# Edits to a minibinder against a LUD domain-containing protein

The target is a LUD domain-containing protein from Pseudomonadota.

Target sequence: MNSRERILARIGQALGRPGDPAPAGIEGHLQSHPRGPRPVLEGDAIARFRERAARMASDVAQANAMTDVPGVIARYLEQQRLPLRAVCWPALTRLDWRAAGIQTEARAARADDLVGITGVFAAIAETGTLMLLSGPDTPATVSLLPETHVAVVEVSRVVATMEDAWDRLRAERGAPPRAVNFVSGPSRTADIEQTVTLGAHGPYRVLIVLVGGA

Starting binder: MKKKKFKVLKVKNSDGKYYIVEPYLEDTEIRFISNDKEVILYMLERLNEYAPTPESIEIIEKAKKLLKELS

Computed backbone of the complex, before any changes:
């Protein structure tokens, strides 16, 4: 059995365990709260994600729709005194960056890129975590190399738990990706020691733009 | 060349910590990146509880050991 099949089998095993009555999992979670019973709402997960991402020191902004995203990002970059220039995922080129005054290049990042703009595969509410899958239209370097990472997160991509994120991955993709990155918060210091042999450092600044659910 | 290595990448600064853990399984690289090692430990344990195998247990224990050494 190859490692892909082992990973899928591991996910399937966990689904068997959480496959106890599905309402019990979500209801059990909510029943630990002192308030009376109420239906599980997607908005609760979005509010939790926002709170947990902020706790991890990410900045969180709101956009009403995807068309508003470039304007939100431009205002943020100006507030941070960053250039209106970014590398972005090829998957995001349909947005009108130029109308907001942002020059973008759709490519993998280089060491001298200051701002990287990505989407996510999922956003995990319980830990404020971004889940990103590598691919030709979603190069991983865009979230890892620039000192400022901007993540565009549609509220439909917010899930409650890491297990829910893995379940969504299995449902939406036939094969596991080459790489999966789980990113929770920026580095908060300018004195991070970095070596070429380690090859990776997280961004020093993270903006999450939540889209929808206002 | 085979991709069966397990890596923990260290990034350390004077006042804060930023952790990168790469439990590398054959065909898929999984990377946990956080400014809080407890978040990484939690996510590693959720992965292990989700589908425990001897390999995943070994990866979790190696990651815990290496993260303690970075503290």
């Amino acid at each position: 059995m190859n490692s892909r099949e082992r990973i899928l089998a591991r996910i399937g095993q966990a689904l068997g365990r959480p496959g106890d009555p599905a309402p019990a999992g979500i209801e059990g979670h909510l029943q630990s709260h002192p308030r009376g019973p109420r239906p599980v709402l997607e908005g609760d997960a979005i509010a939790r994600f926002r709170e947990r991402a902020a706790r991890m020191a990410s900045d969180v902004a709101q956009a009403n729709a995807m068309t508003d995203v470039p304007g939100v990002i431009a205002r943020y970059l100006e507030q941070q005194r960053l250039p209106l220039r970014a590398v972005c995922w090829p998957a995001l080129t349909r947005l009108d960056w130029r109308a907001a005054g942002i020059q973008t290049e759709a490519r993998a990042a280089r060491a001298d890129d200051l701002v990287g703009i990505t989407g996510v595969f999922a956003a995990i509410a319980e830990t404020g975590t971004l889940m990103l899958l590598s691919g030709p239209d979603t190069p991983a370097t865009v979230s890892l190399l620039p000192e400022t990472h901007v993540a565009v997160v549609e509220v439909s991509r917010v899930v409650a738990t890491m297990e829910d994120a893995w379940d969504r991955l299995r449902a939406e993709r036939g094969a596991p990706p080459r790489a999966v990155n789980f990113v929770s918060g920026p580095s908060r210091t300018a004195d991070i020691e970095q070596t070429v042999t380690l090859g990776a450092h997280g961004p020093y600044r993270v903006l999450i733009v939540l889209v929808g659910g206002a | 060349m085979k991709k069966k290595k397990f890596k923990v990448l260290k990034v350390k600064n004077s006042d804060g910590k930023y952790y990168i853990v790469e439990p590398y399984l054959e065909d898929t690289e999984i990377r946990f990146i956080s400014n809080d090692k407890e978040v990484i430990l939690y996510m590693l344990e959720r992965l292990n509880e989700y589908a425990p195998t001897p390999e995943s247990i070994e990866i979790i224990e190696k990651a815990k050991k290496l993260l303690k050494e970075l503290s």

Nothing here is measured in a lab: the structures are predictions, and each outcome is computed from them.

## The paired strands

The first candidate is Lys3Ile/Asp27Gly/Arg31Lys/Asn35Gln. Binder Arg31, in strand 3, pairs backbones with target Val180 and Phe182 and hydrogen-bonds to target Asn181. Binder Asn35, in the following loop, bonds to the backbones of target Met56, Ser184 and Pro186. The other two sites contribute little contact. With these edits, binding is likely to be far poorer than for the parent, the best design so far. No reliable pose emerges. Even conservative swaps change hydrogen-bond geometry, which may matter at 31 or 35.

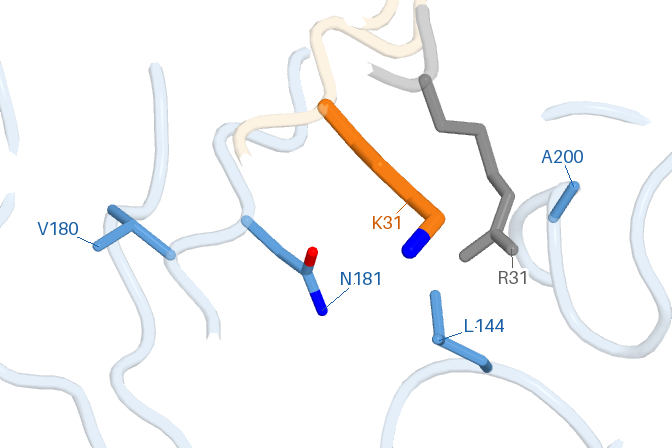
Arg31Lys is shown near target Val180 and Asn181, with the old side chain gray, the new one orange and target residues blue. The close-ups each come from a single predicted structure, whose polar contacts are dashed; a bond that most other predictions lack is treated as absent in the text.

Next comes Lys3Leu/Leu9Thr/Ile33Arg/Met43Leu. Binder Leu9 touches target Leu198, Ile33 in strand 3 rests on target Val183, and Met43 in helix 1 meets target Thr129, Met162 and Phe182. The predicted affinity roughly equals the parent's. Arg33 keeps the backbone pairing and adds hydrogen bonds to target Ser143, while Thr9 loses contact and Leu43 retains only target Met162. Gains and losses may cancel.

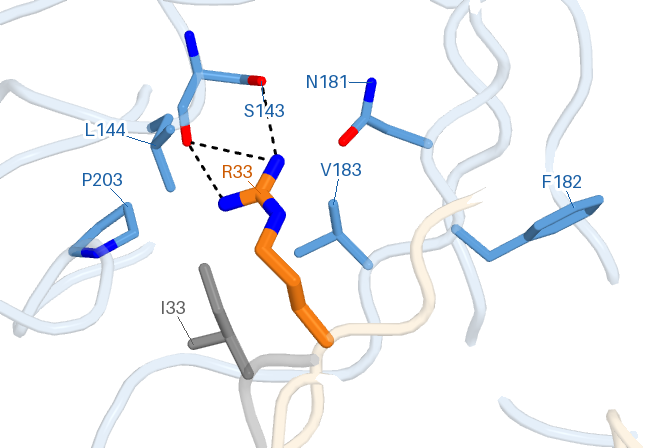
Ile33Arg is shown with target Ser143, Leu144 and Val183.

Lys10Val/Glu29Val/Arg31Pro/Ala51Ile alters two pairing residues, Arg31 and Glu29, the latter bonded to the backbones of target Arg178 and Val180. The other sites are peripheral. Predicted binding deteriorates sharply, and the model cannot place the binder with confidence. Proline has no backbone NH to donate, so Pro31 is the likeliest cause.

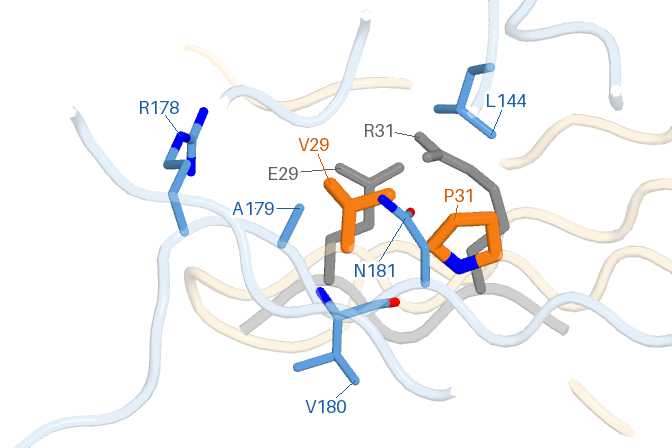
Arg31Pro and Glu29Val are shown along target Arg178 to Asn181.

Asn13Asp/Arg31Lys/Ser34Asn/Asn35Asp revisits positions 31 and 35, along with Asn13, which touches target Thr189, and Ser34, which bonds to the backbone of target Ser184. Per the model, binding moves steeply downward, again without a trustworthy pose. Disturbing several polar contacts along one strand edge may be too much, though no single edit can be blamed.

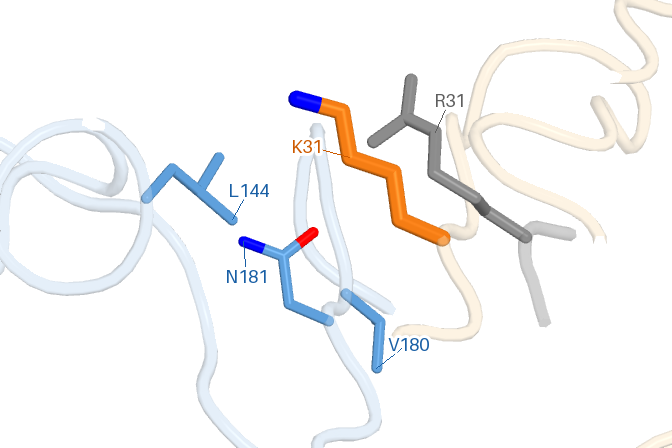
Arg31Lys is shown beside target Leu144, Val180 and Asn181.

## The face around target Trp166 and Phe182

In Glu26Asp/Ile30Val/Asp36Ser/Tyr50Glu, binder Ile30 starts against target Trp166 and Phe182, and Tyr50 against target Glu163, Trp166 and Asp167. Asp36 touches target Met56, and Glu26 only grazes the target. The edits likely make the binder neither tighter nor looser. Val30 keeps only target Phe182. Glu50 forms a salt bridge with target Arg170 but sits near target Glu163, so attraction may offset repulsion.

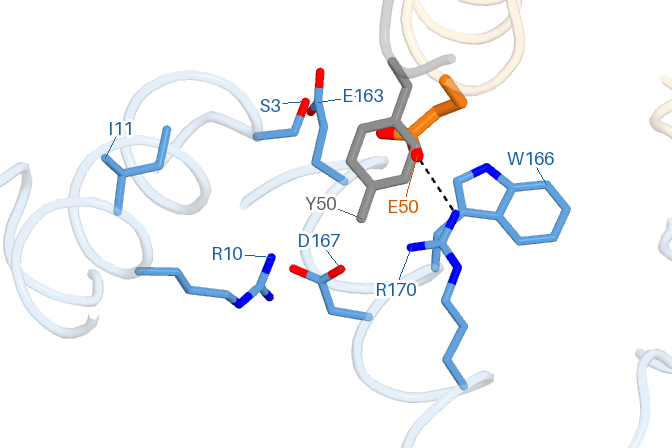
Tyr50Glu is shown among target Glu163, Trp166, Asp167 and Arg170.

Tyr18Phe/Phe32Ile/Glu49Lys/Tyr50Phe changes Tyr50 again, plus Tyr18, which covers target Pro186, Ser187 and Gly202, and Phe32, which lies on target Met162 and Phe182. Glu49 has no lasting contact. This binder should bind about as avidly as the parent. Phe18 and Ile32 touch less, while Phe50 still lies against target Trp166. Neither tyrosine hydroxyl appears essential.

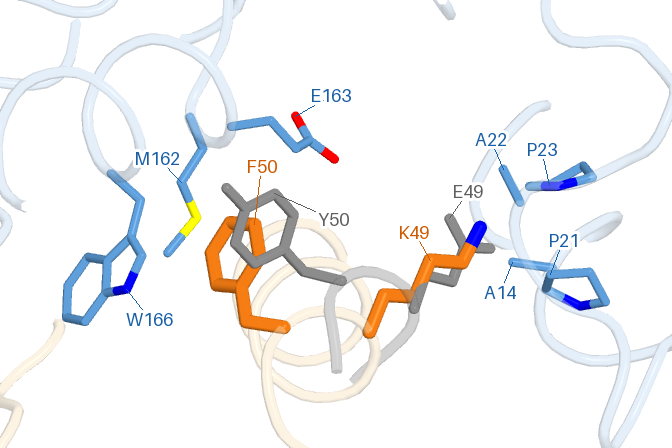
Tyr50Phe and Glu49Lys are shown near target Met162, Glu163 and Trp166, with the old binder laid onto the new pose.

Asn13Leu/Ile30Leu replaces the binder's contact with target Thr189 and its wedge between target Trp166 and Phe182. If these edits are made, binding is likely to be comparable. Leu13 loses touch, and Leu30 meets target Trp166 and Val180. Position 30 seems to accept various aliphatic shapes.

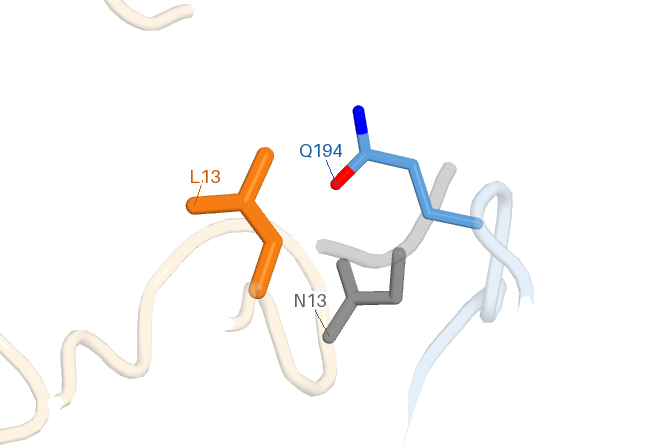
Asn13Leu is shown near target Gln194, with the old binder laid onto the new pose.

Ser14His/Met43Arg edits a serine with no steady partner and the methionine nestled against target Thr129, Met162 and Phe182. The predicted affinity trails the parent's by a wide margin, with no dependable pose. The probable cause is Arg43, which would bury a charge in a largely nonpolar site.

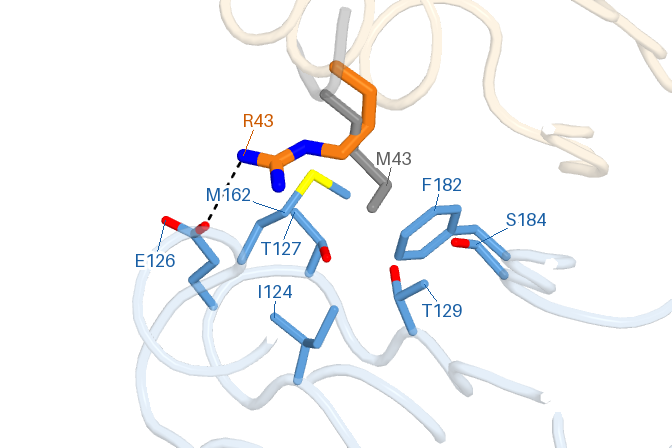
Met43Arg is shown among target Thr127, Thr129, Met162 and Phe182.

## The target's loop from Gly185 onward

Leu9Trp/Val11Phe/Asn13Glu/Ile30Val combines Ile30 with strand 1 residues that touch target Leu198, Ile192 and Thr189, respectively. Modelled binding remains comparable. Trp9 adds target Gln194, but Phe11 only brushes the surface, Glu13 loses contact, and binder Asn35 gives up its backbone bond to target Ser184. Extra bulk on strand 1 seems to bring no net benefit.

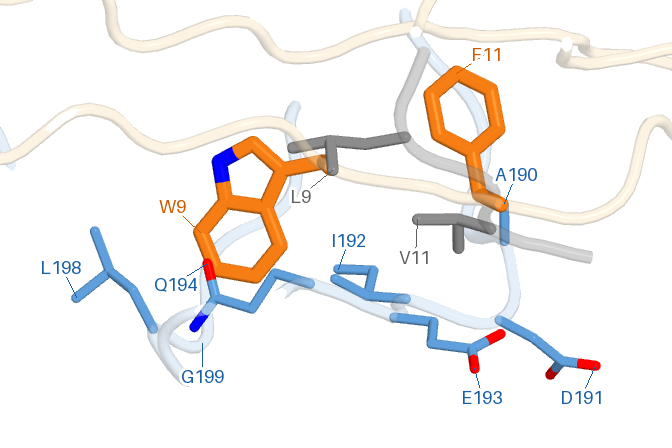
Leu9Trp and Val11Phe are shown near target Ile192, Gln194 and Leu198.

Lys12Arg/Tyr18Phe changes a lysine that skims target Glu193 and the strand 2 tyrosine over target Pro186, Ser187 and Gly202. Per the model, binding moves neither up nor down. Arg12 stays marginal, while Phe18 meets target Ser187 and His201, suggesting that the ring alone can serve here.

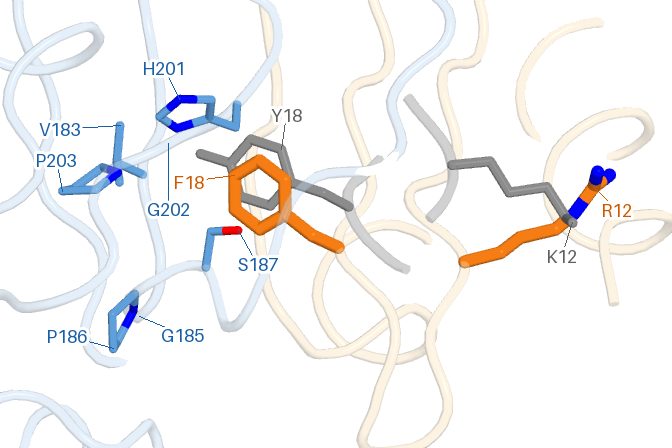
Tyr18Phe and Lys12Arg are shown with target Pro186, Ser187, His201 and Gly202.

Glu26Gln/Asn35Asp pairs a marginal loop residue with the asparagine bonded to target Met56, Ser184 and Pro186. The edits likely make a looser binder. Asp35 trades those bonds for one to the backbone of target Arg188, and binder Tyr18 loses target Ser187. Aspartate's side chain cannot donate hydrogen bonds as asparagine's does, which plausibly explains the loss, especially as Glu26 was replaced earlier without evident cost.

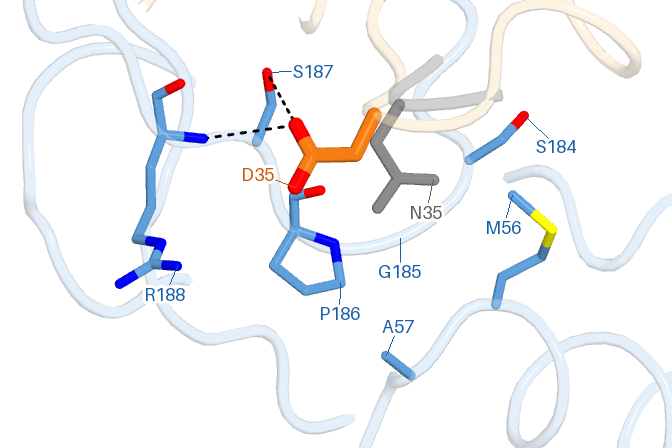
Asn35Asp is shown with target Met56 and Ser184 to Arg188.

## Side chains along strand 3

Ile33Arg/Met43Leu returns to the isoleucine on target Val183 and the methionine on target Thr129, Met162 and Phe182. This binder should bind more avidly than the parent, and it becomes the new parent. Arg33 lies along target Leu144 and hydrogen-bonds to target Ser143 and Asn181, while Leu43 keeps target Thr129 and Met162. Arginine's reach and polar tip offer a likely explanation, though the edits are not tested separately. The same pair was neutral alongside Lys3Leu/Leu9Thr, so those edits may have masked the gain.

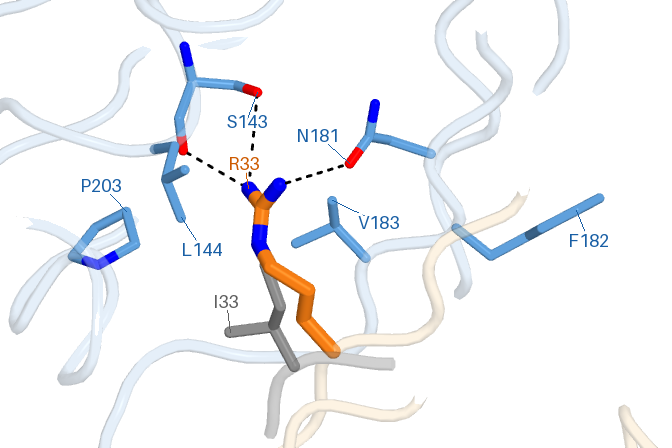
Ile33Arg is shown with target Ser143, Leu144, Asn181 and Val183.

In Asp15Gly/Glu29Ile/Ala51Val/Thr53Asn, only Glu29 starts in firm contact, pairing with target Arg178 and Val180 and touching target Ala179. If these edits are made, binding is likely to be better, and all four carry forward into the new parent. Ile29 keeps the backbone bonds, while the others make no steady contact. The contacts do not explain the gain, although isoleucine's preference for strands might help.

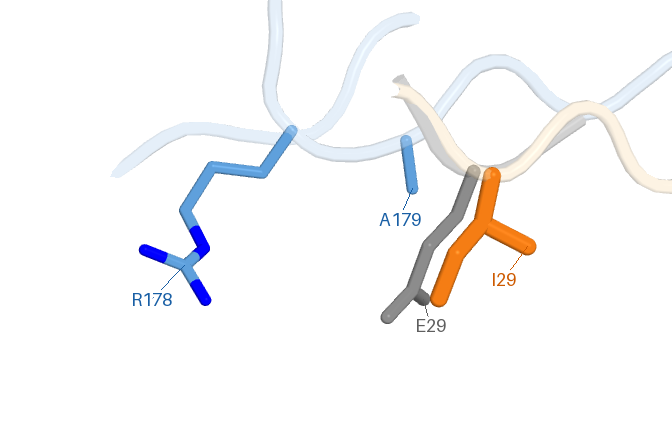
Glu29Ile is shown beside target Arg178 and Ala179.

Ile20Pro/Arg31Gln/Arg33Asp/Glu49Tyr replaces the arginines bonded to target Asn181 and Ser143. Ile20 grazes target His201, and Glu49 sits near the like-charged target Glu163. The predicted affinity falls far behind the parent's. Backbone pairing survives, but both side-chain links vanish, with Asp33 bonding to target Ser187 instead. Binder Tyr18 also loses much of its contact, perhaps because Pro20 distorts strand 2.

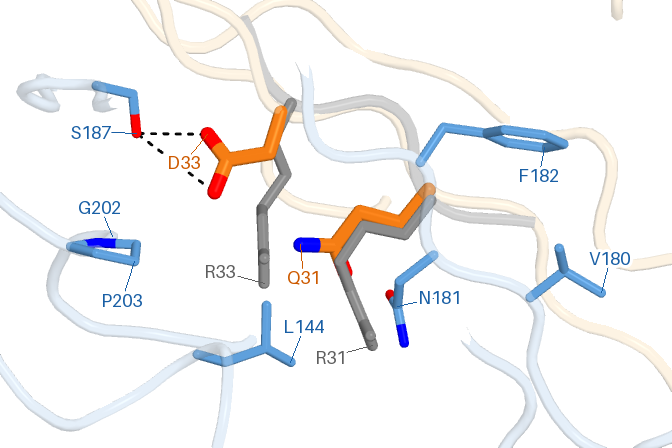
Arg33Asp and Arg31Gln are shown near target Leu144, Asn181 and Ser187, with the old binder laid onto the new pose.

Arg31Ala/Ser56Tyr changes the partner of target Asn181 and a helix 2 serine with no lasting target contact. Predicted binding deteriorates. Ala31 still pairs backbones and touches target Asn181, but its side chain cannot hydrogen-bond. Since Tyr56 makes no steady contact either, that missing bond is the likelier cause.

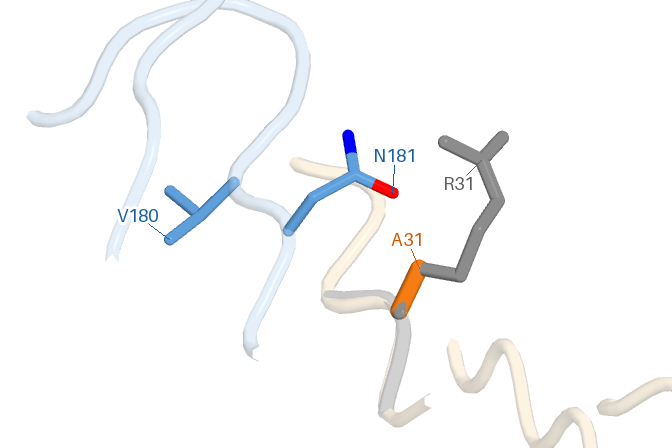
Arg31Ala is shown beside target Val180 and Asn181.

Ser14Gly/Arg31Ala couples the same arginine edit with one at a serine that brushes target Thr195. Per the model, binding moves downward. Ala31 keeps only its backbone bonds, and a new hydrogen bond from binder Asn13 to target Ser187 does not appear to compensate. A repeated loss with a different companion edit strengthens the case for Arg31.

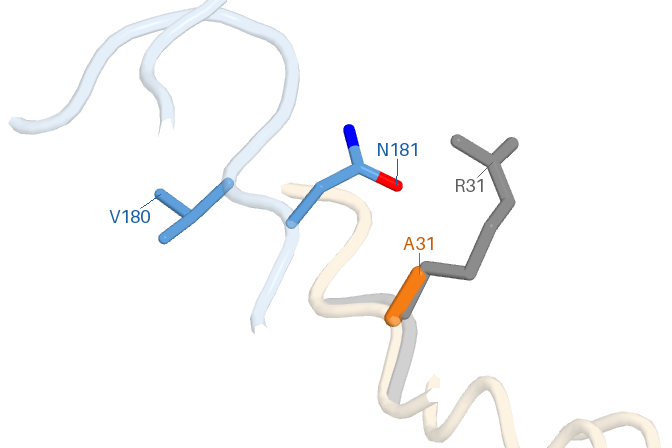
Arg31Ala is shown near target Val180 and Asn181, with the old binder laid onto the new pose.

Tyr18Met/Phe32Gln/Arg33Tyr/Arg46His edits the ring on target Pro186, Ser187, His201 and Gly202, the ring on target Phe182, the arginine bonded to target Ser143, and a helix 1 salt bridge to target Glu163. It likely makes a far looser binder. Met18 covers less, Gln32 sets a polar group against target Phe182, Tyr33 loses target Ser143, and His46 loses the salt bridge. These costs probably add up.

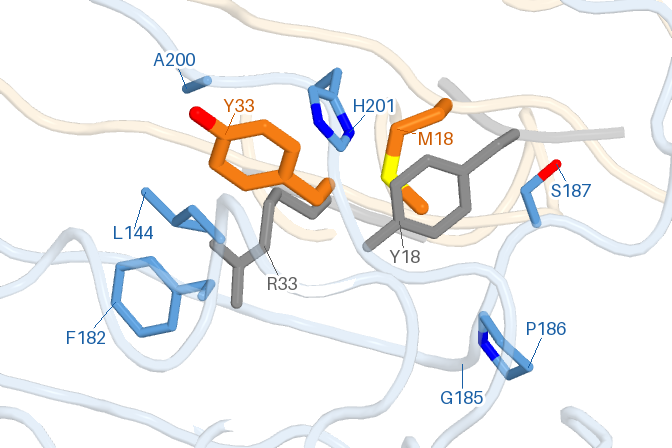
Arg33Tyr and Tyr18Met are shown near target Leu144, Pro186 and Ser187, with the old binder laid onto the new pose.

## The whole interface

The best design carries Asp15Gly/Glu29Ile/Ile33Arg/Met43Leu/Ala51Val/Thr53Asn. It is predicted to bind far better than the starting binder, with a confidently modelled interface.

Final binder: MKKKKFKVLKVKNSGGKYYIVEPYLEDTIIRFRSNDKEVILYLLERLNEYVPNPESIEIIEKAKKLLKELS

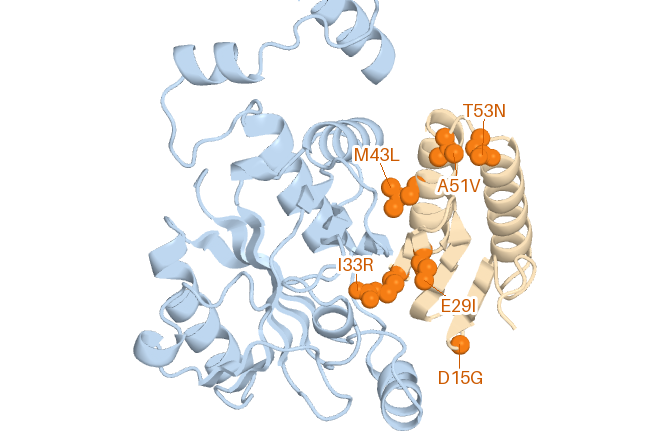
The final complex shows the target in pale blue and the binder in pale orange, with side chains that differ from the start as orange spheres.

The predictions favor a binder whose strand 3 pairs with the target's backbone at Arg178, Val180, Phe182 and Ser184. On that strand they favor arginine at 31, reaching target Asn181, and at 33, reaching target Ser143 across Leu144. Serine at binder position 34 and asparagine at 35 continue the hydrogen bonding to the target's backbone.

Nonpolar side chains at binder positions 30, 32, 43 and 47 cover target Met162, Trp166 and Phe182, with some freedom of shape. An aromatic ring at binder position 18 suits the target's loop around Ser187, and the best design keeps binder Tyr42 and Arg46 opposite target Glu126 and Glu163. Binder positions 13 and 50 appear more forgiving.

Although the edits were always tested in groups, the predictions argue against proline in the binder's strands, a charge at 43, aspartate at 33 or 35, and replacing Arg31, even with lysine.